A Three-Helix Minibinder on a Ubiquinol-Cytochrome C Chaperone: A Worked Example

The target was a ubiquinol-cytochrome C chaperone family protein from an Alphaproteobacteria bacterium, possibly one domain of a longer protein. Such chaperones help assemble the respiratory cytochrome bc1 complex.

Target sequence: MPGLKRKGNASEDAVLALYAATLTQIRNPAFYIGASVPDTFDGRFDLLLLHVFLILQRLMDHPDYNELSQSLFDTMFKDMDQTLREMGIGDMGVPKHMKRMMKAFNGRMHAYQEGLTQGDEVLKSALTRNLYGTVKELSPQALDKMVAYIHENVKDLKEQDLNELAAGQIKFSEKGLGNDGNDAE

The starting binder was a 93-residue minibinder.

Starting design: MSKEERNELKREVKKEVLKLFKEFLREVKKLEESGEISEEKVLELYKKSAKEVKRRYSSKLPPEILNFMVDLFELHFLFFVKFLNFLLRRRRR

Here is the predicted structure of the unmutated complex.
């Protein structure tokens, strides 16, 4: 029976593949140039979290969702918290700050989900707060592009095999932020 | 490379990134202990560390896996930046 528990590696493998695909996707300059995502560490982190949302909203129908979502969370948040504590960086405030970040992460996921269910105005509000929070003059066109990008990915992910996605095989949209790819060369 | 070999390599990369990030954090701790810590100095340290990661592993990993390694190291730093601002504000007081 010991060999059956080696499937814990399968969950880790899936999560690492999902992060690899996400990290590749957010390298696209179109997010920062055409869609006004801040080209800062905070902006890249917020864009990553938007893609984690896209993954989770699709995977919530999968029977292993709780395990997969927990593993996605642990890869970044729990491992980072443990690492900071082990290194003795900071003081008594690190665990409290980590808790606030986890709560903010969950609130962000909920806000994006409300945007998908209640309409584009709600989704734009969530994006403005969570992706564009430091942008002084956010153009309506940039916001419209991101909304369209999100809907395109929700549609595309729904058409992908759920078990393959849960195993880490995911394809984000190649369109949405730049419709001039083929025609523009 | 088989799917299983690729998965094993990604797991090894994750372990190595955590090790390298701990090395980075040791240097940040030295800056903190000397009273020299600042956002600017931590960023300079990160850029040096990230460049060294790419240089050290460029001949050891397939390009796709090297990109994953570099990106995963950056992700750890992106997350750490959230704590850096917290740490620096406590020091200013």
């Amino acid at each position: 029976m010991p060999g059956l528990k080696r499937k814990g590696n399968a969950s880790e493998d899936a999560v690492l593949a999902l992060y690899a695909a996400t990290l590749t996707q957010i390298r696209n300059p179109a997010f920062y140039i055409g869609a006004s995502v801040p080209d800062t560490f905070d902006g890249r982190f917020d864009l990553l979290l938007l893609h984690v949302f896209l993954i989770l909203q699709r995977l919530m129908d999968h029977p292993d969702y709780n395990e997969l979502s927990q593993s996605l969370f642990d890869t970044m948040f729990k491992d980072m918290d443990q690492t900071l504590r082990e290194m003795g960086i900071g003081d008594m405030g690190v665990p409290k700050h980590m808790k606030r970040m986890m709560k903010a992460f969950n609130g962000r996921m909920h806000a994006y989900q409300e945007g998908l269910t209640q309409g584009d105005e709600v989704l734009k509000s969530a994006l403005t707060r969570n992706l564009y929070g430091t942008v002084k003059e956010l153009s309506p066109q940039a916001l419209d592009k991101m909304v369209a990008y999100i809907h395109e990915n929700v549609k595309d992910l729904k058409e992908q095999d759920l078990n393959e996605l849960a195993a880490g095989q995911i394809k984000f949209s190649e369109k949405g932020l730049g419709n001039d790819g083929n025609d523009a060369e | 490379m088989s799917k299983e070999e690729r998965n094993e390599l990604k797991r090894e990369v994750k372990k190595e990134v955590l090790k390298l990030f701990k090395e980075f954090l040791r240097e940040v701790k030295k800056l903190e202990e000397s009273g020299e810590i600042s956002e600017e100095k931590v960023l300079e340290l990160y850029k040096k560390s990230a460049k060294e990661v790419k240089r050290r592993y460029s001949s050891k990993l397939p390009p796709e896996i090297l990109n994953f390694m570099v990106d995963l190291f950056e992700l750890h730093f992106l997350f750490f930046v959230k704590f850096l601002n917290f740490l620096l504000r406590r020091r200013r007081r």

The verdicts below on stronger or weaker binding were inferred from predicted structures; neither the structures nor the binding was measured in a laboratory.

The starting design was modelled with helices 1 and 3 carrying most of the interface. Helix 1 brought charged residues to the target: Arg11 paired with Asp13, Lys14 with Glu12 and Asp79, and Lys22 with Glu86. Helix 3 supplied the greasy center, where Phe79 and Phe83 lay among the target's Phe45, Met80, Met98 and Met101, while Phe68 met Leu16, Ala20 and Leu23. Helix 2 added Leu43 and Tyr46 against the target's Phe41. In what follows, each design was built on the incumbent, the best design so far.

1. The first design combined four swaps in helix 3: Glu74Pro, His76Asp, Phe77Val and Phe79Trp. Together they were predicted to be severely damaging, and the starting design remained the incumbent. Before the change, Glu74 formed a salt bridge with the target's Arg44, Phe77 lay on Phe41, and Phe79 sat amid Phe45, Met76, Phe77, Met80, Met98 and Met101. His76 made only slight contact. Afterward, the model could not place the binder reliably, so no new contacts can be read. Proline tends to break helices, which may have contributed, but the four effects cannot be separated.

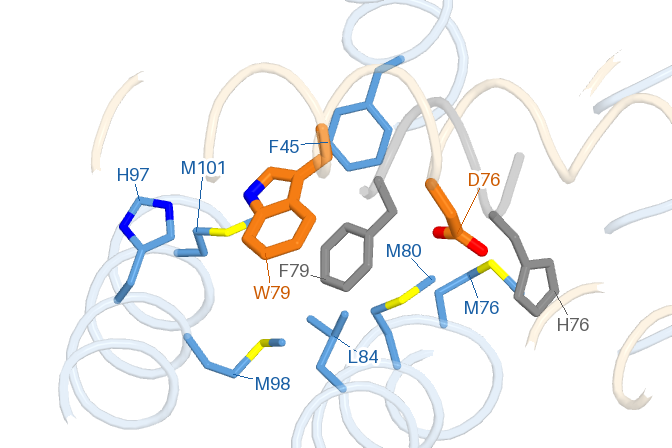
Phe79Trp and His76Asp, laid onto the earlier design's pose, with old side chains in gray, new ones in orange and target residues in blue, including Phe45, Met76, Met80 and Met101. These views use one predicted model apiece and draw its polar contacts as dashes; the text counts only contacts that most of the models share.

2. The next design paired Leu25Pro in helix 1 with Leu75Phe in helix 3. It was expected to be a weaker binder than the incumbent, which stayed in place. Leu25 had rested on the target's Met87 and Ile89; Pro25 kept only Met87. At position 75, the larger phenylalanine held on to Tyr19, Leu48 and Met76 and added Leu23, so contact there was not lost. Elsewhere, Lys22 let go of Thr83 and Tyr46 of Phe41. A proline within helix 1 plausibly disturbed that helix, although the pair was not tested separately.

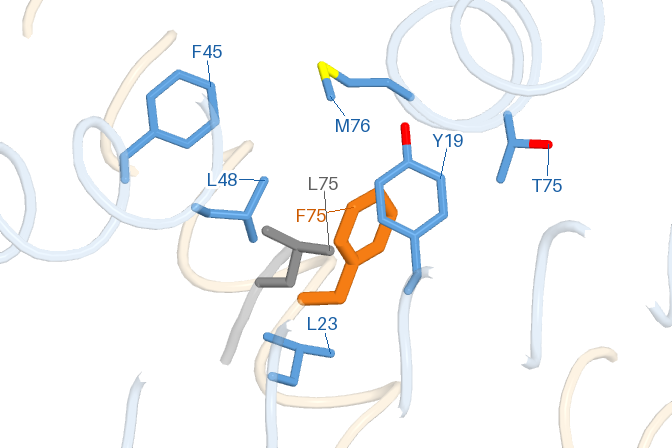
Leu75Phe, shown with target residues Tyr19, Leu23, Phe45, Leu48, Thr75 and Met76.

3. Four helix 3 swaps came next: Asp71Asn, Leu75Val, Lys82Arg and Leu87Val. The set was predicted to be advantageous, and this design became the new incumbent. Asp71 had formed a salt bridge with the target's Arg27; Asn71 instead hydrogen-bonded to Thr24, Arg27 and the backbone of Ala20. Val75 kept Tyr19 and Met76, exchanging Leu48 for Leu23. Lys82 had paired with Asp42; Arg82 paired with both Asp42 and Asp46, despite lying near the like-charged Arg108. Val87 gained contact with His97. The richer polar network may have helped, but the credit belongs to the group, not to any one swap.

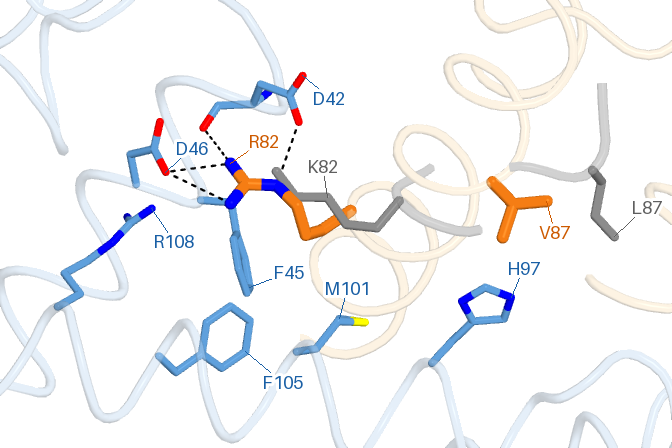
Lys82Arg and Leu87Val, shown with target residues Asp42, Phe45, Asp46, His97, Met101, Phe105 and Arg108.

4. Aromatic residues featured in all four swaps of the following design: Leu43Trp in helix 2, with Val70Tyr, Glu74Phe and Phe79Trp in helix 3. The combination was predicted to be tolerated, roughly level with the incumbent, which was kept. Trp43 still covered the target's Phe41, and Tyr70 found no lasting partner. Phe74 gave up the salt bridge to Arg27 but lay against Leu23 and Arg44. Trp79 left Tyr19 while retaining Phe45 and Met76 and reaching Phe73, Phe77 and Phe105. New aromatic contacts may have offset the lost charge pairing.

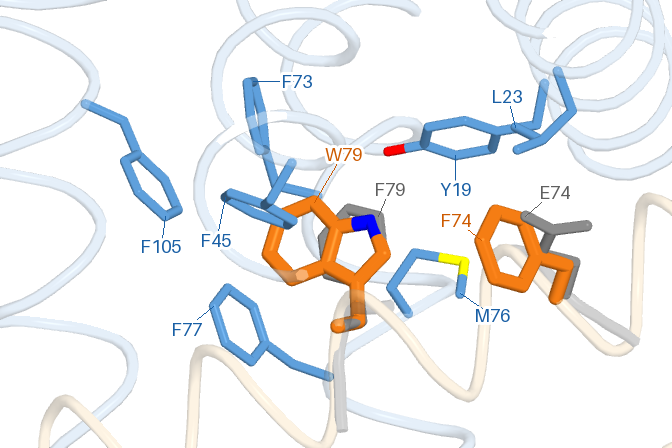
Phe79Trp and Glu74Phe, shown with target residues Tyr19, Leu23, Phe45, Phe73, Met76, Phe77 and Phe105.

5. Lys14Arg in helix 1 was joined by Arg90Val in the loop at the end of helix 3. The outcome was predicted to be about even, so the incumbent was unchanged. Arg14 reproduced what Lys14 had done, with salt bridges to the target's Glu12 and Asp79 and contact with Leu16. That is reasonable, since both side chains are long and positively charged. Arg90 had only grazed Arg100, and Val90 had no steady partner.

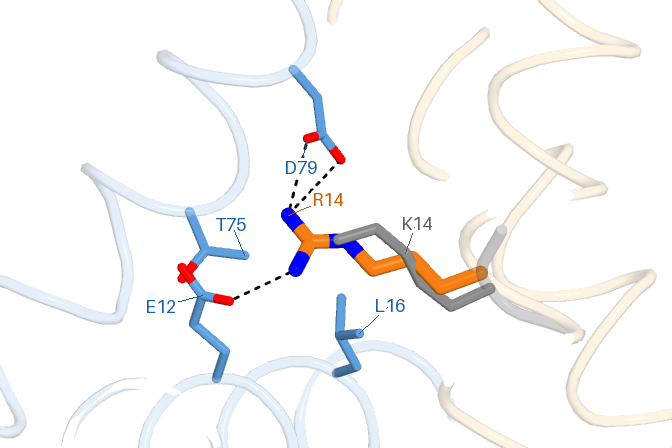
Lys14Arg, shown with target residues Glu12, Leu16, Thr75 and Asp79.

6. This design carried Glu39Asp in helix 2 and Phe83Met in helix 3. It too was expected to bind about as well as the incumbent, which was retained. Glu39 had sat near the target's Asp42, an unhelpful like-charge neighbor; Asp39 merely brushed Phe41. Phe83 had touched Met80, Leu84, Val94, His97 and Met101, whereas Met83 contacted only Met98 and Met101. The smaller contact set did not bring a predicted penalty, perhaps because methionine is also greasy, though a benefit from Glu39Asp could have masked a cost.

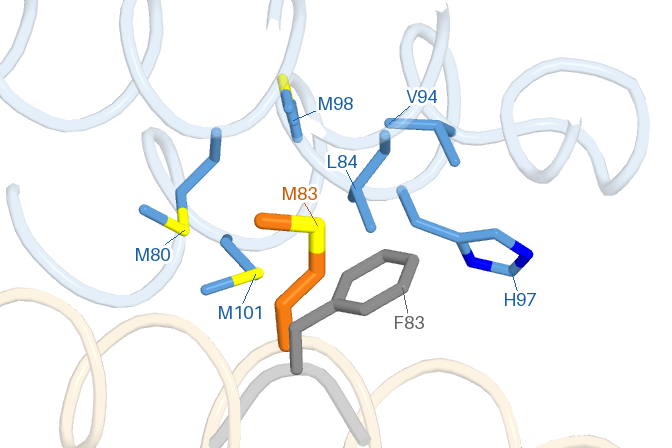
Phe83Met, shown with target residues Met80, Leu84, Val94, His97, Met98 and Met101.

7. Lys29Val, Glu39Val, Leu43Phe and Leu72His were made together, across all three helices. The result was predicted to be strongly damaging, and the incumbent stood. Lys29 had hydrogen-bonded to the backbone of the target's Met87; Val29 could not, and rested on Ile89. Val39 removed a like charge near Asp42 but gained no steady contact. Phe43 still met Phe41, and His72 still met Leu16. Loss of the Lys29 hydrogen bond is one likely contributor, among four swaps that were never separated.

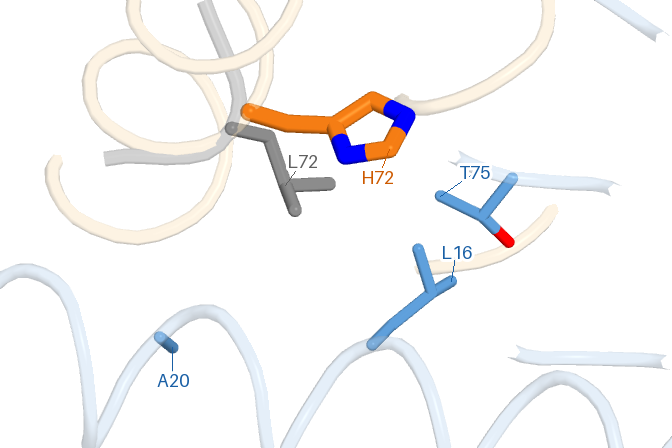
Leu72His, shown with target residues Leu16, Ala20 and Thr75.

8. Here the swaps were Leu72Phe, Phe79Tyr and Phe80His in helix 3, plus Arg90Ser in the loop. The design was expected to be a far weaker binder, leaving the incumbent in place. Yet its direct contacts looked respectable: Phe72 stayed on the target's Leu16, Tyr79 hydrogen-bonded to Tyr19 and touched several neighbors, and His80 kept Leu84 while adding Met80 and a hydrogen bond to Thr83. Contacts were lost elsewhere, including Phe68 with Ala20 and Asn85 with Asp42. These changes do not clearly account for so large a predicted drop.

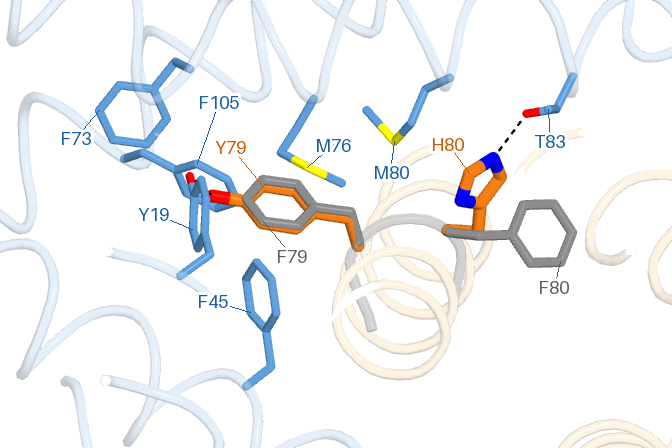
Phe79Tyr and Phe80His, shown with target residues Tyr19, Phe45, Phe73, Met76, Met80, Thr83 and Phe105.

9. Two helix 3 residues were trimmed or reshaped in the next design, through Phe68Met and Val75Ala. It was predicted to be damaging, though less drastically than the previous one, and the incumbent remained. Met68 kept both of Phe68's partners, the target's Leu16 and Ala20. Ala75 kept Leu23 but lost Tyr19 and Met76. Alanine's small side chain probably left that patch less well covered, although Phe68Met may have shared in the loss.

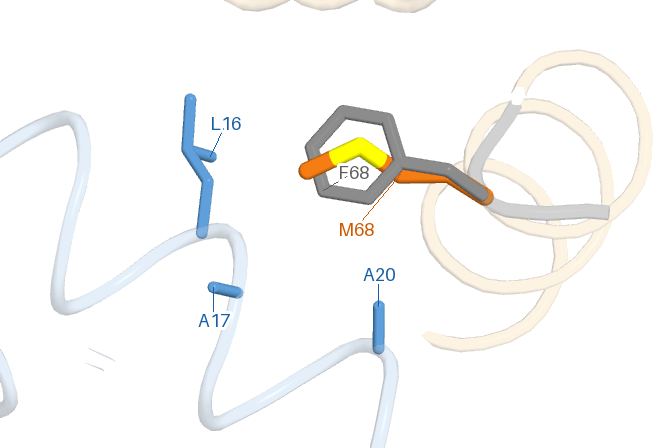
Phe68Met, shown with target residues Leu16, Ala17 and Ala20.

10. Charge was altered at four positions by Glu74Gln, His76Asp, Arg82Leu and Arg90Gln. The design was predicted to be severely damaging and did not replace the incumbent. Gln74 exchanged a salt bridge with the target's Arg27 for a hydrogen bond. Asp76 lost His76's contacts with Met76 and Asp79, including a hydrogen bond to the latter. Leu82 still lay on Phe45 and Met101, but the salt bridges to Asp42 and Asp46 were gone. Losing that positive charge beside two acids is a plausible part of the cost; the share of each swap is unknown.

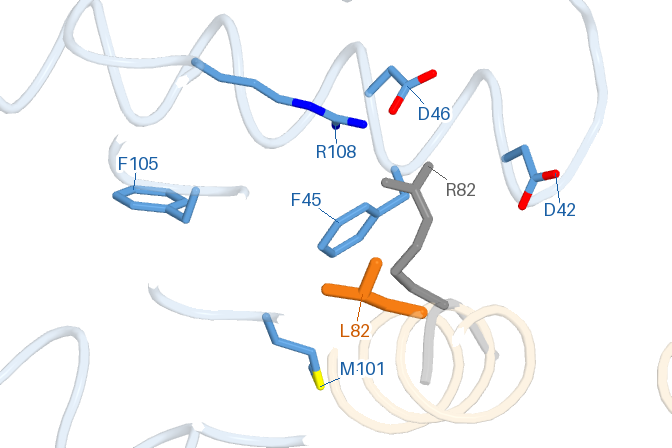
Arg82Leu, shown with target residues Asp42, Phe45, Asp46, Met101, Phe105 and Arg108.

11. Lys14Met and Lys22Tyr in helix 1 were combined with Leu78Gln and Arg89Tyr in helix 3. Another large loss was predicted, and the incumbent held. Lys14 had bridged the target's Glu12 and Asp79, Lys22 had paired with Glu86, and Leu78 had lain on Phe41; Arg89 had no steady contact. The new complex could not be placed dependably, so the replacements' contacts are unknown. Removing two positive charges that faced acids may have weakened the docking.

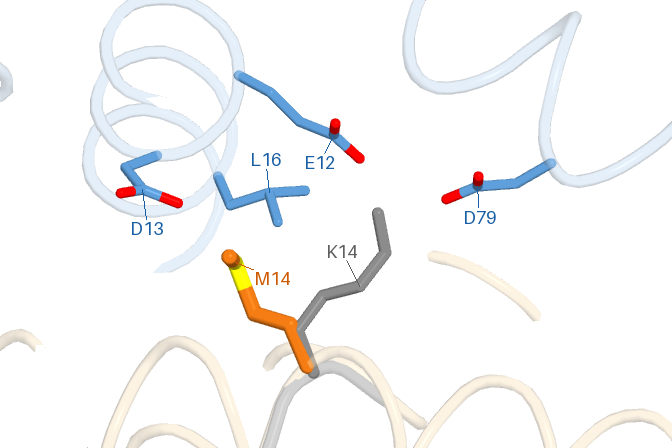
Lys14Met, laid onto the earlier design's pose, shown with target residues Glu12, Asp13, Leu16 and Asp79.

12. Phe68Tyr and Val81Met, both in helix 3, made up the following design. It was expected to be a stronger binder and became the new incumbent. Tyr68 kept the same neighbors as Phe68, the target's Leu16 and Ala20. Val81 had barely met Phe41, and Met81 had no steady target contact. The contacts therefore do not explain the predicted gain, nor do they show which swap produced it.

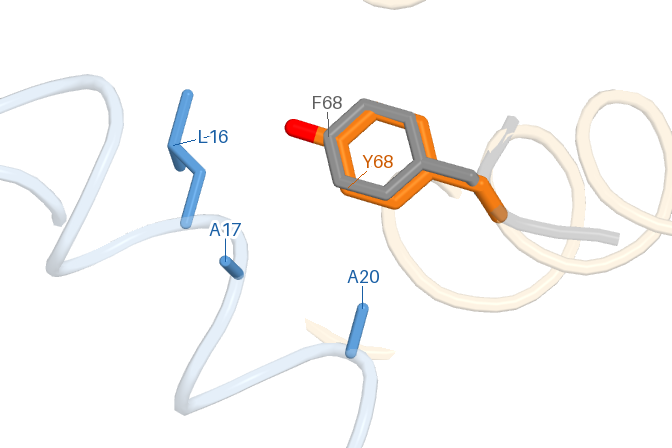
Phe68Tyr, shown with target residues Leu16, Ala17 and Ala20.

13. Built on that incumbent, this design brought Leu25Met and Lys29Val in helix 1 together with Tyr68Ser and Phe80Val in helix 3. The four were predicted to be highly damaging, and the incumbent was kept. Met25 held the target's Thr83 and added Met87. Val29 touched Met87 but lost the hydrogen bond to its backbone. Ser68 scarcely reached Ala20 and dropped Leu16, while Val80 moved from Leu84 to Met80. Smaller side chains at 68 and 80 probably covered less greasy surface, though the contributions remain entangled.

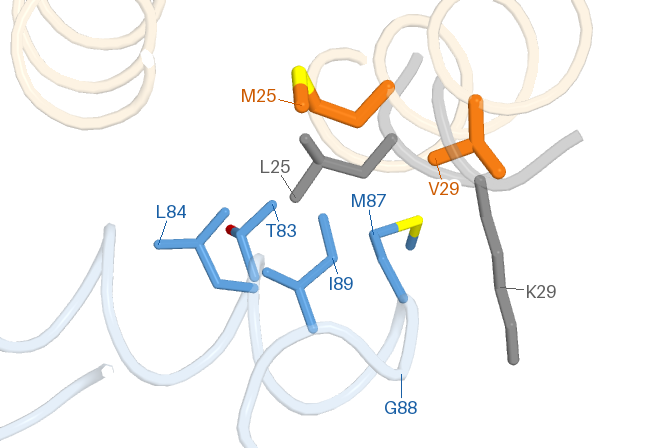
Leu25Met and Lys29Val, shown with target residues Thr83, Leu84, Met87, Gly88 and Ile89.

14. Polar groups entered at four places through Leu18Thr, Leu43Tyr, Phe79Tyr and Phe86Arg. The design was predicted to be tolerated, neither clearly ahead of nor behind the incumbent, which stayed. The modelled pose shifted. Thr18 only skimmed the target's Thr83, Tyr43 kept Phe41, and Tyr79 lost Tyr19 but met Phe45, Met76, Phe77, Met80 and Met101. Arg86 lay against the like-charged Arg100. Salt bridges from Arg11 to Asp13 and from Lys14 to Glu12 disappeared. New contacts around Tyr79 may have compensated.

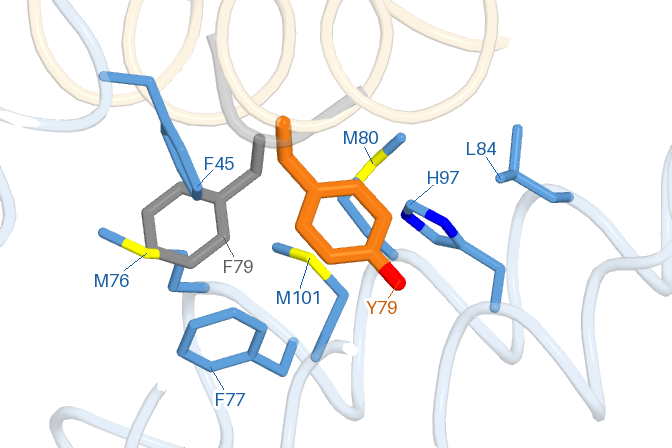
Phe79Tyr, shown with target residues Phe45, Met76, Phe77, Met80, Leu84, His97 and Met101.

15. The last design joined Lys29Tyr, Glu74Tyr, Val75Leu and Arg90Met. It was expected to be a much weaker binder, and the incumbent was not displaced. Lys29 had hydrogen-bonded to the backbone of the target's Met87, Glu74 had paired with Arg27 and Arg44, and Val75 had touched Tyr19, Leu23 and Met76. Arg90 had no steady partner. No trustworthy placement emerged for the new complex. Losing Glu74's charge opposite two arginines may have mattered, but the swaps were not separated.

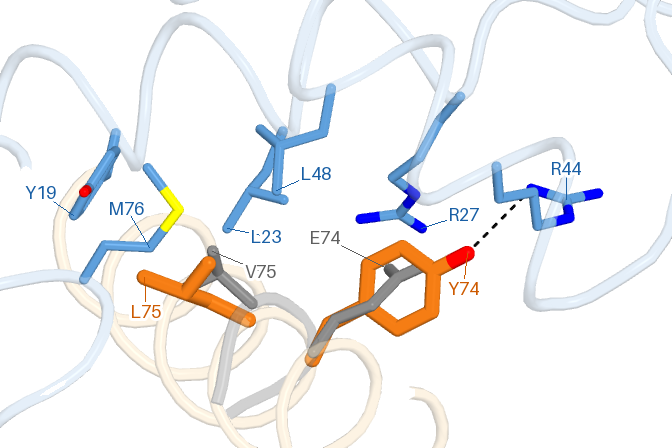
Val75Leu and Glu74Tyr, shown with target residues Tyr19, Leu23, Arg27, Arg44, Leu48 and Met76.

The overall best was therefore the twelfth design, predicted to be a far stronger binder than the starting design. It carried Phe68Tyr, Asp71Asn, Leu75Val, Val81Met, Lys82Arg and Leu87Val.

Final design: MSKEERNELKREVKKEVLKLFKEFLREVKKLEESGEISEEKVLELYKKSAKEVKRRYSSKLPPEILNYMVNLFEVHFLFFMRFLNFVLRRRRR

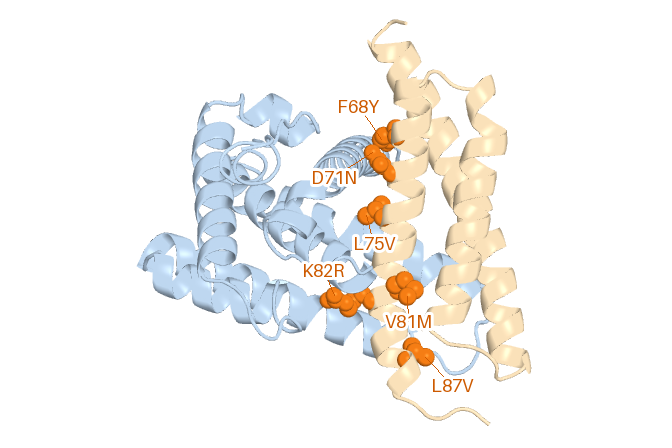
The whole final complex, with the target in pale blue, the binder in pale orange and the side chains that differ from the start as orange spheres.

What does this target want from a binder? The predictions favor positive charge where helix 1 and helix 3 face its acids. At position 14, arginine could stand in for lysine opposite Glu12 and Asp79, while methionine appeared only in a failing group. At 82, arginine facing Asp42 and Asp46 belonged to an improved set, and leucine to a poor one. Lysine at 29 is also worth keeping: every design that replaced it was predicted to be much worse, always alongside other swaps.

The greasy center, lined by Phe45, Met76 and Met101, favors large side chains at 79 and 83. Tryptophan and tyrosine at 79 each appeared in both tolerated and damaging sets, so their effect depends on context. At 68, an aromatic ring facing Leu16 and Ala20 looks the safer choice, with tyrosine in the best design and methionine and serine in weaker ones. Valine at 75 fared better than the alanine, phenylalanine or leucine sets. Position 43, against Phe41, accepted tryptophan and tyrosine.

Asparagine at 71 suits the polar edge around Thr24 and Arg27. Glutamate at 74 can pair with Arg27 and Arg44, though phenylalanine was once tolerated there. The predictions advise against proline within the helices, aspartate at 76, and trading several charged or greasy anchors at once. Since most swaps were tested in groups, these remain preferences to test singly, not rules.